# Swapping side chains on a minibinder for a helix-turn-helix-domain protein

The target is a helix-turn-helix-domain containing protein from leotiomyceta.

Target sequence: MSLSLYDTSVGVFIRQLKNLSAVLQKAETWCDDNGKPHAELLEARLSPDMYPLTSQIRLAARWARNGALLNEGYAFKATDGKPELRHTFAELQQLVHDAMEFLQAVRPEDIAGAENRPVSVWSSGEEGQGHNVKLDAGHKLLSQVIFPNFWFHDSMAYAICRMKGVPVGKLDFLMGGAGPVG

Starting minibinder, 67 residues: MKESLFRRIRRIAKKLDPDVPVIDVATAFYLLNDDYVGISDDEIEKFVKRWLAGDEEVLSAAARRRR

Backbone model:
Amino acid sequence: MSLSLYDTSVGVFIRQLKNLSAVLQKAETWCDDNGKPHAELLEARLSPDMYPLTSQIRLAARWARNGALLNEGYAFKATDGKPELRHTFAELQQLVHDAMEFLQAVRPEDIAGAENRPVSVWSSGEEGQGHNVKLDAGHKLLSQVIFPNFWFHDSMAYAICRMKGVPVGKLDFLMGGAGPVG
Amino acid sequence: MKESLFRRIRRIAKKLDPDVPVIDVATAFYLLNDDYVGISDDEIEKFVKRWLAGDEEVLSAAARRRR
Repeated sequence: MSLSLYDTSVGVFIRQLKNLSAVLQKAETWCDDNGKPHAELLEARLSPDMYPLTSQIRLAARWARNGALLNEGYAFKATDGKPELRHTFAELQQLVHDAMEFLQAVRPEDIAGAENRPVSVWSSGEEGQGHNVKLDAGHKLLSQVIFPNFWFHDSMAYAICRMKGVPVGKLDFLMGGAGPVG
Repeated sequence: MKESLFRRIRRIAKKLDPDVPVIDVATAFYLLNDDYVGISDDEIEKFVKRWLAGDEEVLSAAARRRR
């Protein structure tokens, strides 16, 4: 028996992005069915100092797309919270789809050996900018940085939708797009 | 739904060099360009040409480095 890095990283992201897309589709449908302006949901936040729904979705997709290869130099061009960036539901679905298509093109050999390779990353995504994070194995980058960031933003997107009244539940989060576990 | 950014990068890169390592080129693109809505095919092509020309910034972004 062997554990596949590909199946436990790239595969996880692809599955969960399908579920995120399904939550987002329910959110759009709910807005349209209930006469809600899209901006009322898309710009909603859990707190004034937290990112709005649009940014939560963008960041989830970005962490999956940029993090799955466990390359140095990635992980922390995290922001942009720029207020002038406005995404429609269609644009957000495009971003999620773009991430899935990149991940689907990644082959196991593209990441083979990365789980044990030491990594050094900067929180800004540029060498010398922000905080330097040094990890002695790529699986620690995945488990301690990439997955926590991905699940955080993915969960915040779900939570904002739920808080605003979109009829999503835990089963939508776990399997609404990708189908039953197994 | 529009052609994905990844498919656009792949299409342009393969047109310029069929043997191009598309995953590495795309990775460098994502690291050096934020998720810009509206990036043009011409901008992607200029980026791929920088890769093919051996531009140090572009190759360094995709490279795995030991320090």

All structures and binding outcomes here are computed predictions, and none has been measured.

## Phe6Glu and Asp35Pro

Problem: The starting design is our first reference. Its Phe6, in helix 1, rests against target Glu101, Phe102 and Ala105, while its loop residue Asp35 forms a salt bridge with target Arg58. What do Phe6Glu and Asp35Pro do?

Solution: Predicted affinity falls sharply, and no reliable bound arrangement emerges. Glutamate probably suits neither the hydrophobic patch nor the charge of Glu101, though proline also removes a salt-bridging side chain.

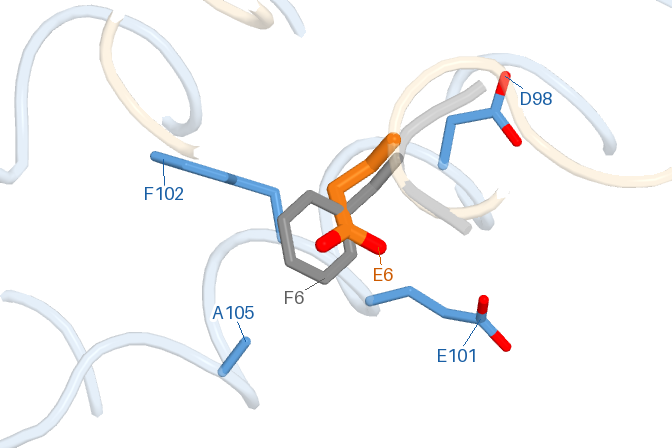
Phe6Glu overlaid on the reference pose, with the old side chain gray, the new one orange, and target Asp98, Glu101, Phe102 and Ala105 blue. Only one of the repeated predictions is pictured each time, with dashes for its possible hydrogen bonds; the text goes by what most predictions agree on, which may be fewer bonds.

## Thr27Ile, Tyr30Phe and Ala53Glu

Problem: In binder helix 2, Thr27 touches target Tyr74, and Tyr30 meets target Arg65 and Phe102. Ala53, in helix 3, has no lasting contact. How do Thr27Ile, Tyr30Phe and Ala53Glu fare?

Solution: The variant ranks lower. Ile27 trades Tyr74 for target Leu69 and Phe102, and Phe30 keeps its partners. Binder Ser4 and Ile23 lose contact with target Asp98 and Asp110 respectively, suggesting a poorer fit elsewhere.

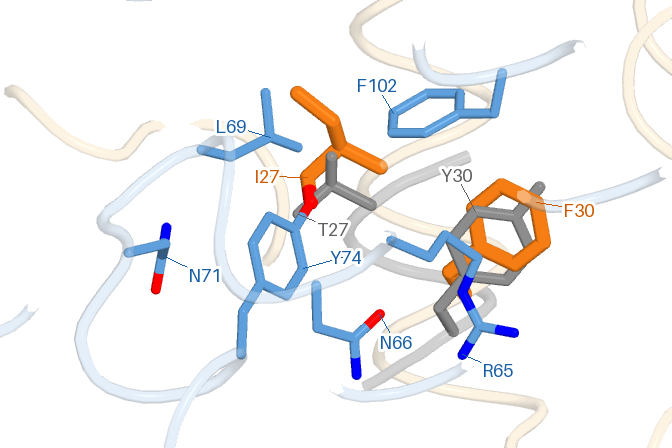
Tyr30Phe and Thr27Ile beside target Arg65, Leu69, Tyr74 and Phe102.

## Leu5His and Val37Ile

Problem: Binder Leu5, in helix 1, touches target Asp98 and hydrogen-bonds to it through the backbone. Loop residue Val37 meets target His87. What follows from Leu5His and Val37Ile?

Solution: Predicted affinity rises, and this variant becomes the reference. His5 keeps leucine's contacts, while Ile37 also reaches target Glu91, Gln94 and Leu95, plausibly filling space better. Binder Tyr30 and the Phe6 backbone gain hydrogen bonds to Asp98, although Lys2 loses one to Gln94. Neither swap can be credited alone.

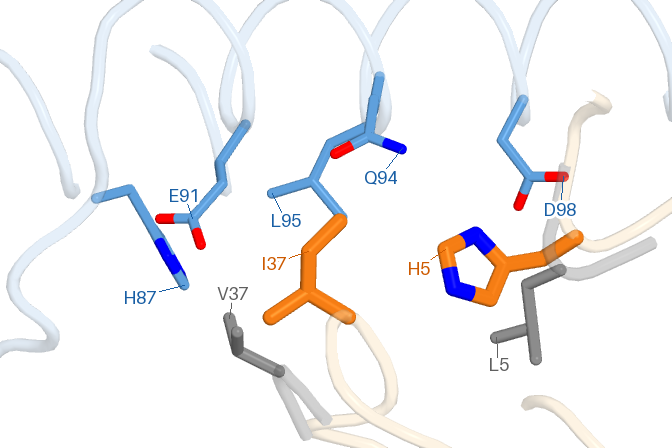
Val37Ile and Leu5His with target His87, Glu91, Gln94, Leu95 and Asp98.

## Arg7Asp, Ile37Glu and Ala61Gly

Problem: Binder Arg7, in helix 1, forms a salt bridge with target Glu101. Ile37 lies against the patch around target Glu91 and Leu95, and Ala61, in helix 4, grazes target Asn71. What about Arg7Asp, Ile37Glu and Ala61Gly?

Solution: This variant is predicted to bind far worse and cannot be placed with confidence. Both new acids would face target glutamates, making repulsion a likely cause.

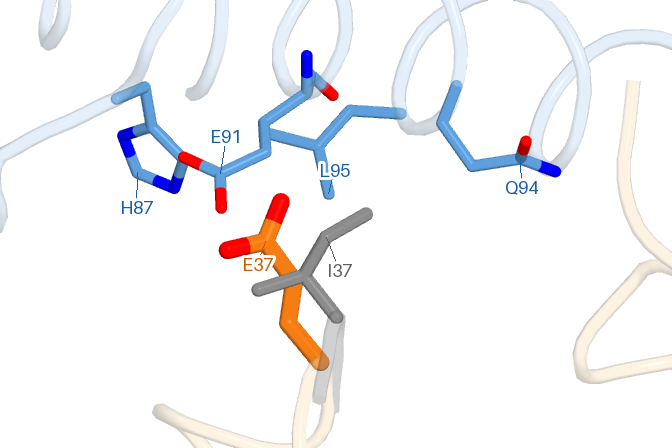
Ile37Glu near target His87, Glu91, Gln94 and Leu95.

## Tyr30Phe, Arg64Trp and Arg67Asn

Problem: Binder Tyr30 now hydrogen-bonds to target Asp98. In the binder's tail, Arg64 brushes target Asn71 and Gly73, and Arg67 has no regular partner. How do Tyr30Phe, Arg64Trp and Arg67Asn compare?

Solution: Predicted affinity is much lower, even though Trp64 settles against target Leu69, Leu70, Asn71 and Arg117. Phe30 lacks the hydroxyl that bonded to Asp98, and binder Tyr36 loses its hydrogen bond to target Arg65. These losses may outweigh the new packing.

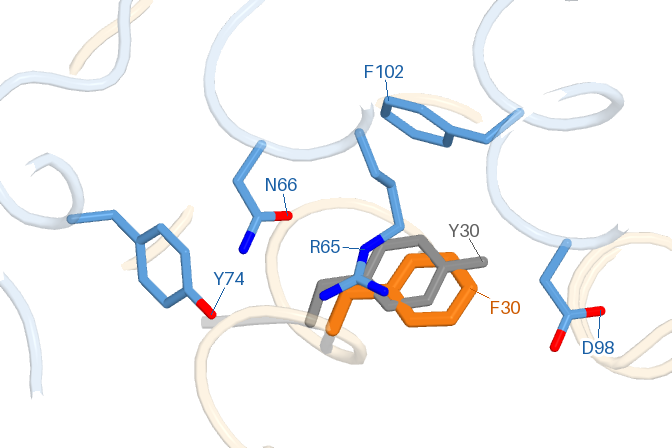
Tyr30Phe among target Arg65, Asn66, Tyr74, Asp98 and Phe102.

## Ile23Asn, Tyr30Phe and Ile37Val

Problem: Binder Ile23, in helix 2, covers target Phe102, Ala105, Val106 and Asp110. Tyr30 bonds to target Asp98, and Ile37 reaches target Leu95 and its neighbours. What happens with Ile23Asn, Tyr30Phe and Ile37Val?

Solution: The variant ranks far lower, with no dependable docking. The starting design accommodates Val37, so suspicion falls more on a polar asparagine facing hydrophobic residues, perhaps compounded by the missing hydroxyl.

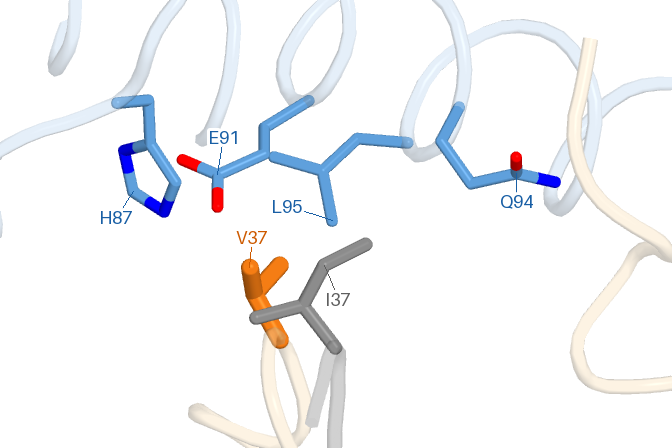
Ile37Val beside target His87, Glu91, Gln94 and Leu95.

## His5Ser, Phe6Lys and Ile23Val

Problem: The backbones of binder His5 and Phe6 bond to target Asp98, while Phe6 and Ile23 share target Phe102 and Ala105. What do His5Ser, Phe6Lys and Ile23Val change?

Solution: Predicted affinity falls steeply, and the binder's position becomes uncertain. Lysine would put charge on a hydrophobic surface that the shorter valine probably covers less well.

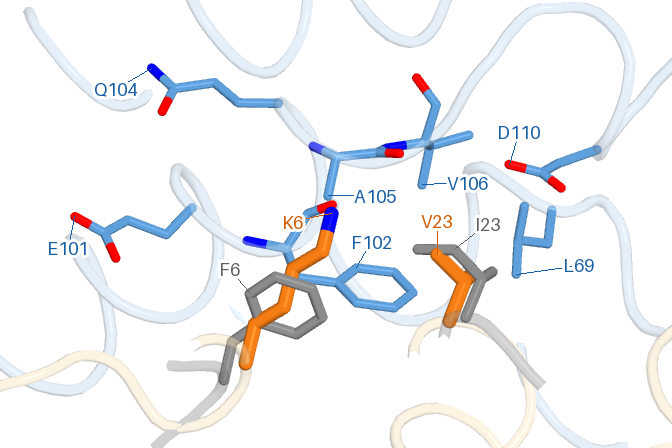
Phe6Lys and Ile23Val overlaid on the reference pose, near target Glu101, Phe102, Ala105 and Val106.

## Arg7Lys, Thr27Val and Tyr30Asp

Problem: Binder Arg7 pairs with target Glu101, Thr27 touches target Tyr74, and Tyr30 lies among target Arg65, Asp98 and Phe102. Where do Arg7Lys, Thr27Val and Tyr30Asp lead?

Solution: The variant is predicted to bind much more weakly. Lys7 and Val27 preserve their contacts. Asp30 forms salt bridges with target Arg62 and Arg65 but leaves Asp98 and Phe102, suggesting that charge pairing is a poor substitute for tyrosine's ring and hydroxyl.

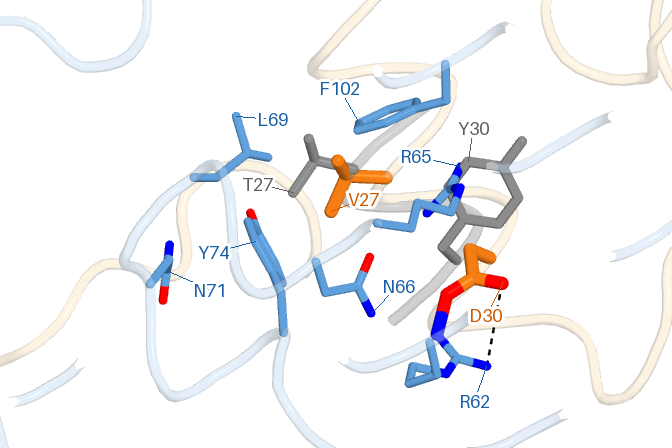
Tyr30Asp and Thr27Val with target Arg62, Arg65, Tyr74 and Phe102.

## His5Val and Ile23Leu

Problem: Binder His5 leans on target Asp98, and Ile23 covers the patch around target Phe102 and Ala105. What is the effect of His5Val and Ile23Leu?

Solution: Predicted affinity is about the same, so the reference stays. Val5 retains the backbone bond to Asp98, and Leu23 keeps every partner but Ala105. Both positions seem to allow some change of shape.

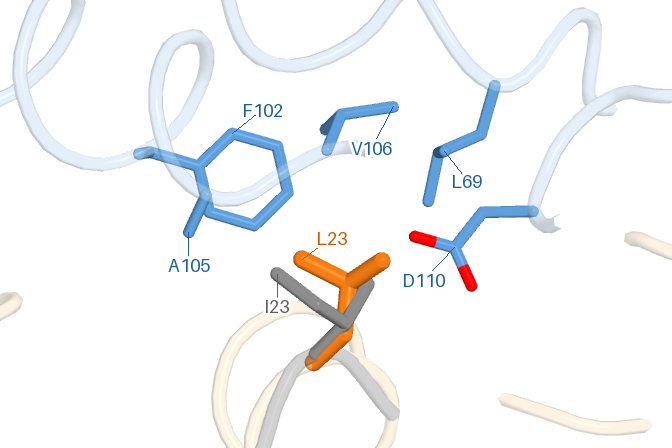
Ile23Leu against target Leu69, Phe102, Ala105, Val106 and Asp110.

## Phe6Leu, Ala26Leu and Leu31Ile

Problem: Binder Phe6 and helix 2 residue Ala26 both touch target Phe102, while Leu31 meets target Tyr74. How do Phe6Leu, Ala26Leu and Leu31Ile perform?

Solution: The variant ranks far lower and has no trustworthy bound model. All three positions remain hydrophobic, so shape is the likely issue: Leu26 may crowd Phe102, and Leu6 cannot reproduce a flat ring.

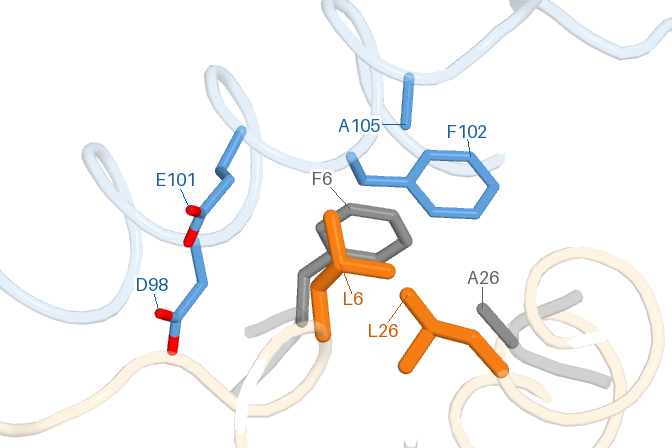
Phe6Leu and Ala26Leu near target Asp98, Glu101, Phe102 and Ala105.

## His5Lys and Arg7Ala

Problem: Binder His5 and Arg7 engage the target's acidic Asp98 and Glu101 respectively. What if His5Lys and Arg7Ala move the positive charge along helix 1?

Solution: Predicted affinity is far lower. Lys5 and Ala7 only skim those acids, and binder Tyr36 lets go of target Arg65. The relocated charge forms no replacement salt bridge, which may explain much of the loss.

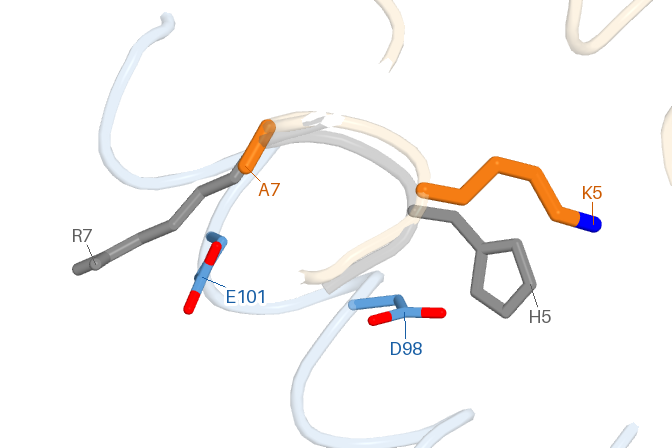
His5Lys and Arg7Ala opposite target Asp98 and Glu101.

## Lys2Arg and Asp34Leu

Problem: In the binder's loops, Lys2 lightly touches target Gln94, while Asp34 pairs with target Arg62 and contacts target Thr79. What comes of Lys2Arg and Asp34Leu?

Solution: The variant is predicted to bind worse. Arg2 gains a backbone bond to Gln94, but Leu34 finds no lasting partner. The binder shifts, and its residues 5 and 6 lose their backbone bonds to target Asp98. The Asp34 salt bridge may help hold the alignment.

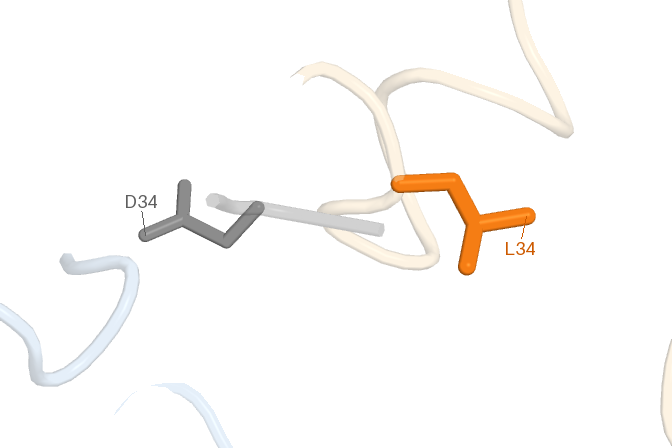
Asp34Leu, with the reference binder overlaid on the new pose and no target residue close enough to draw.

## His5Leu and Arg7Gln

Problem: Binder His5 contacts target Asp98, and Arg7 offers its charge to target Glu101. How does the design respond to His5Leu and Arg7Gln?

Solution: Predicted affinity falls. Leu5 preserves the local contacts, while Gln7 replaces the salt bridge with a hydrogen bond, probably a weaker link. Binder Ile23 also slips off target Val106 and Asp110.

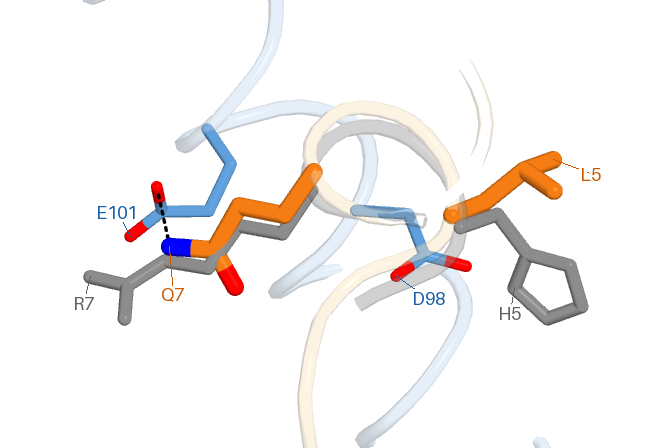
His5Leu and Arg7Gln beside target Asp98 and Glu101.

## Phe6Arg and Ala26Met

Problem: Binder Phe6 and Ala26 meet target Phe102 from separate helices. What do Phe6Arg and Ala26Met do there?

Solution: This variant ranks much lower, without a convincing bound structure. Arginine could in principle pair with target Glu101, but losing the ring and adding bulk at binder position 26 probably disrupts the fit around Phe102.

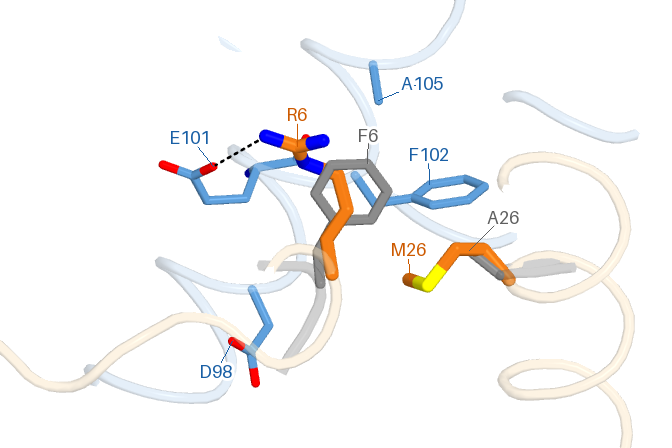
Phe6Arg and Ala26Met with target Asp98, Glu101, Phe102 and Ala105.

## Phe6Trp and Tyr36His

Problem: Binder Phe6 sits on target Glu101, Phe102 and Ala105. Loop residue Tyr36 hydrogen-bonds to target Arg65 and Asp98 and touches target Leu95. How do Phe6Trp and Tyr36His fare?

Solution: The variant is predicted to bind more weakly. Trp6 keeps phenylalanine's contacts, whereas His36 hardly reaches tyrosine's partners. The shorter side chain at 36 is therefore the likelier cause.

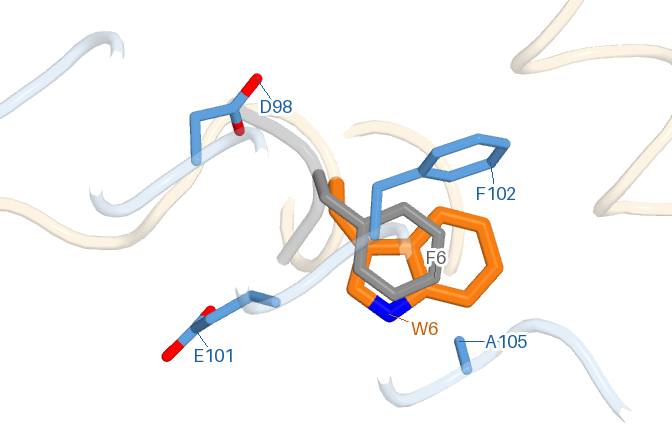
Phe6Trp against target Asp98, Glu101, Phe102 and Ala105.

## Ser4Thr, His5Val and Lys49Arg

Problem: Just before helix 1, binder Ser4 hydrogen-bonds to target Glu101. His5 contacts target Asp98, and Lys49, in helix 3, has no persistent target partner. What happens with Ser4Thr, His5Val and Lys49Arg?

Solution: Predicted affinity is higher, and all three swaps enter the reference. Thr4 keeps the hydrogen bond and adds packing against Asp98 and Glu101, while Val5 retains its backbone bond and Arg49 stays unengaged. Binder Leu31 gains target Asn66, and binder Arg64 bonds to the backbone of target Asp110. Threonine's extra methyl may help, though no variant isolates it.

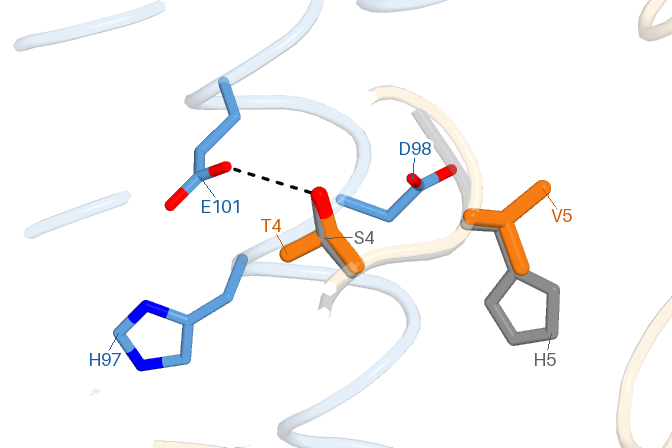
Ser4Thr and His5Val near target His97, Asp98 and Glu101.

## Met1Glu and Arg64Leu

Problem: At the binder's two ends, Met1 touches target His97 and Arg64 bonds to the backbone of target Asp110. What follows from Met1Glu and Arg64Leu?

Solution: The variant ranks lower. Glu1 has no stable contact, and Leu64 only grazes target Asn71. Other tail residues gain hydrogen bonds, apparently too little to compensate, and binder Asp34 approaches the like-charged target Asp80.

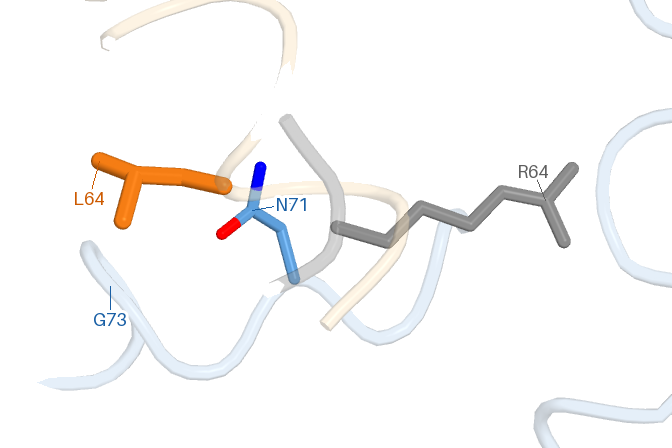
Arg64Leu near target Asn71 and Gly73, with the reference binder overlaid on the new pose.

## Phe6Asp and Ala26Gln

Problem: Binder Phe6 and Ala26 still share target Phe102. How do Phe6Asp and Ala26Gln compare?

Solution: Predicted affinity falls a long way, and no clear binding position emerges. Both swaps would bring polar groups onto a hydrophobic ring, and Asp6 may also repel target Asp98 and Glu101.

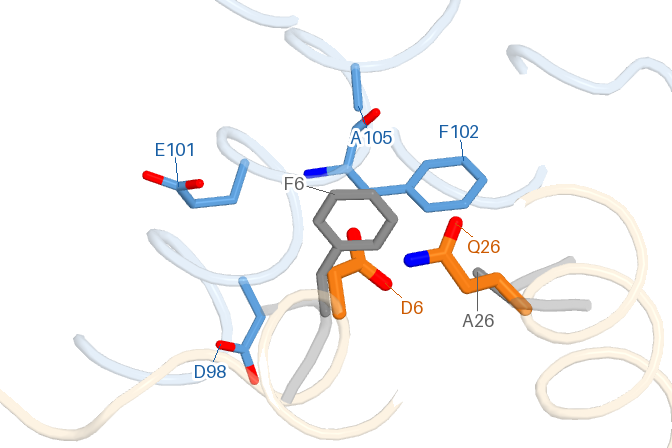
Phe6Asp and Ala26Gln beside target Asp98, Glu101, Phe102 and Ala105.

## What this target wants from a binder

The best design overall carries Ser4Thr, Leu5Val, Val37Ile and Lys49Arg. It ranks far higher than the start, and its interface is predicted with confidence.

Final sequence: MKETVFRRIRRIAKKLDPDVPVIDVATAFYLLNDDYIGISDDEIEKFVRRWLAGDEEVLSAAARRRR

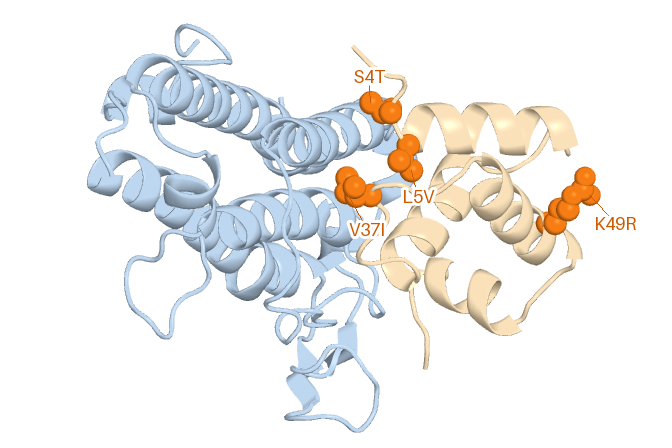
The final complex, with the target pale blue, the binder pale orange and side chains that differ from the start as orange spheres.

The predictions favor close hydrophobic cover over target Phe102, Ala105 and Val106, supplied by an aromatic ring at binder position 6, isoleucine or leucine at 23, and a small alanine at 26. They also favor surrounding target Asp98 with hydrogen bonds from the binder's backbone at 5 and 6 and its tyrosines at 30 and 36.

Around this core, the preferred binder has Thr4 and Arg7 facing target Glu101, Asp34 paired with target Arg62, and Ile37 against target His87 and Leu95. Binder Met1 and Arg64 may add support at the edges.

Because every variant combines swaps, these preferences remain inferences. The predictions argue against charged or polar groups on the hydrophobic patch, extra bulk at binder position 26, acids facing the target's glutamates, and giving up either interface tyrosine, even in exchange for new contacts.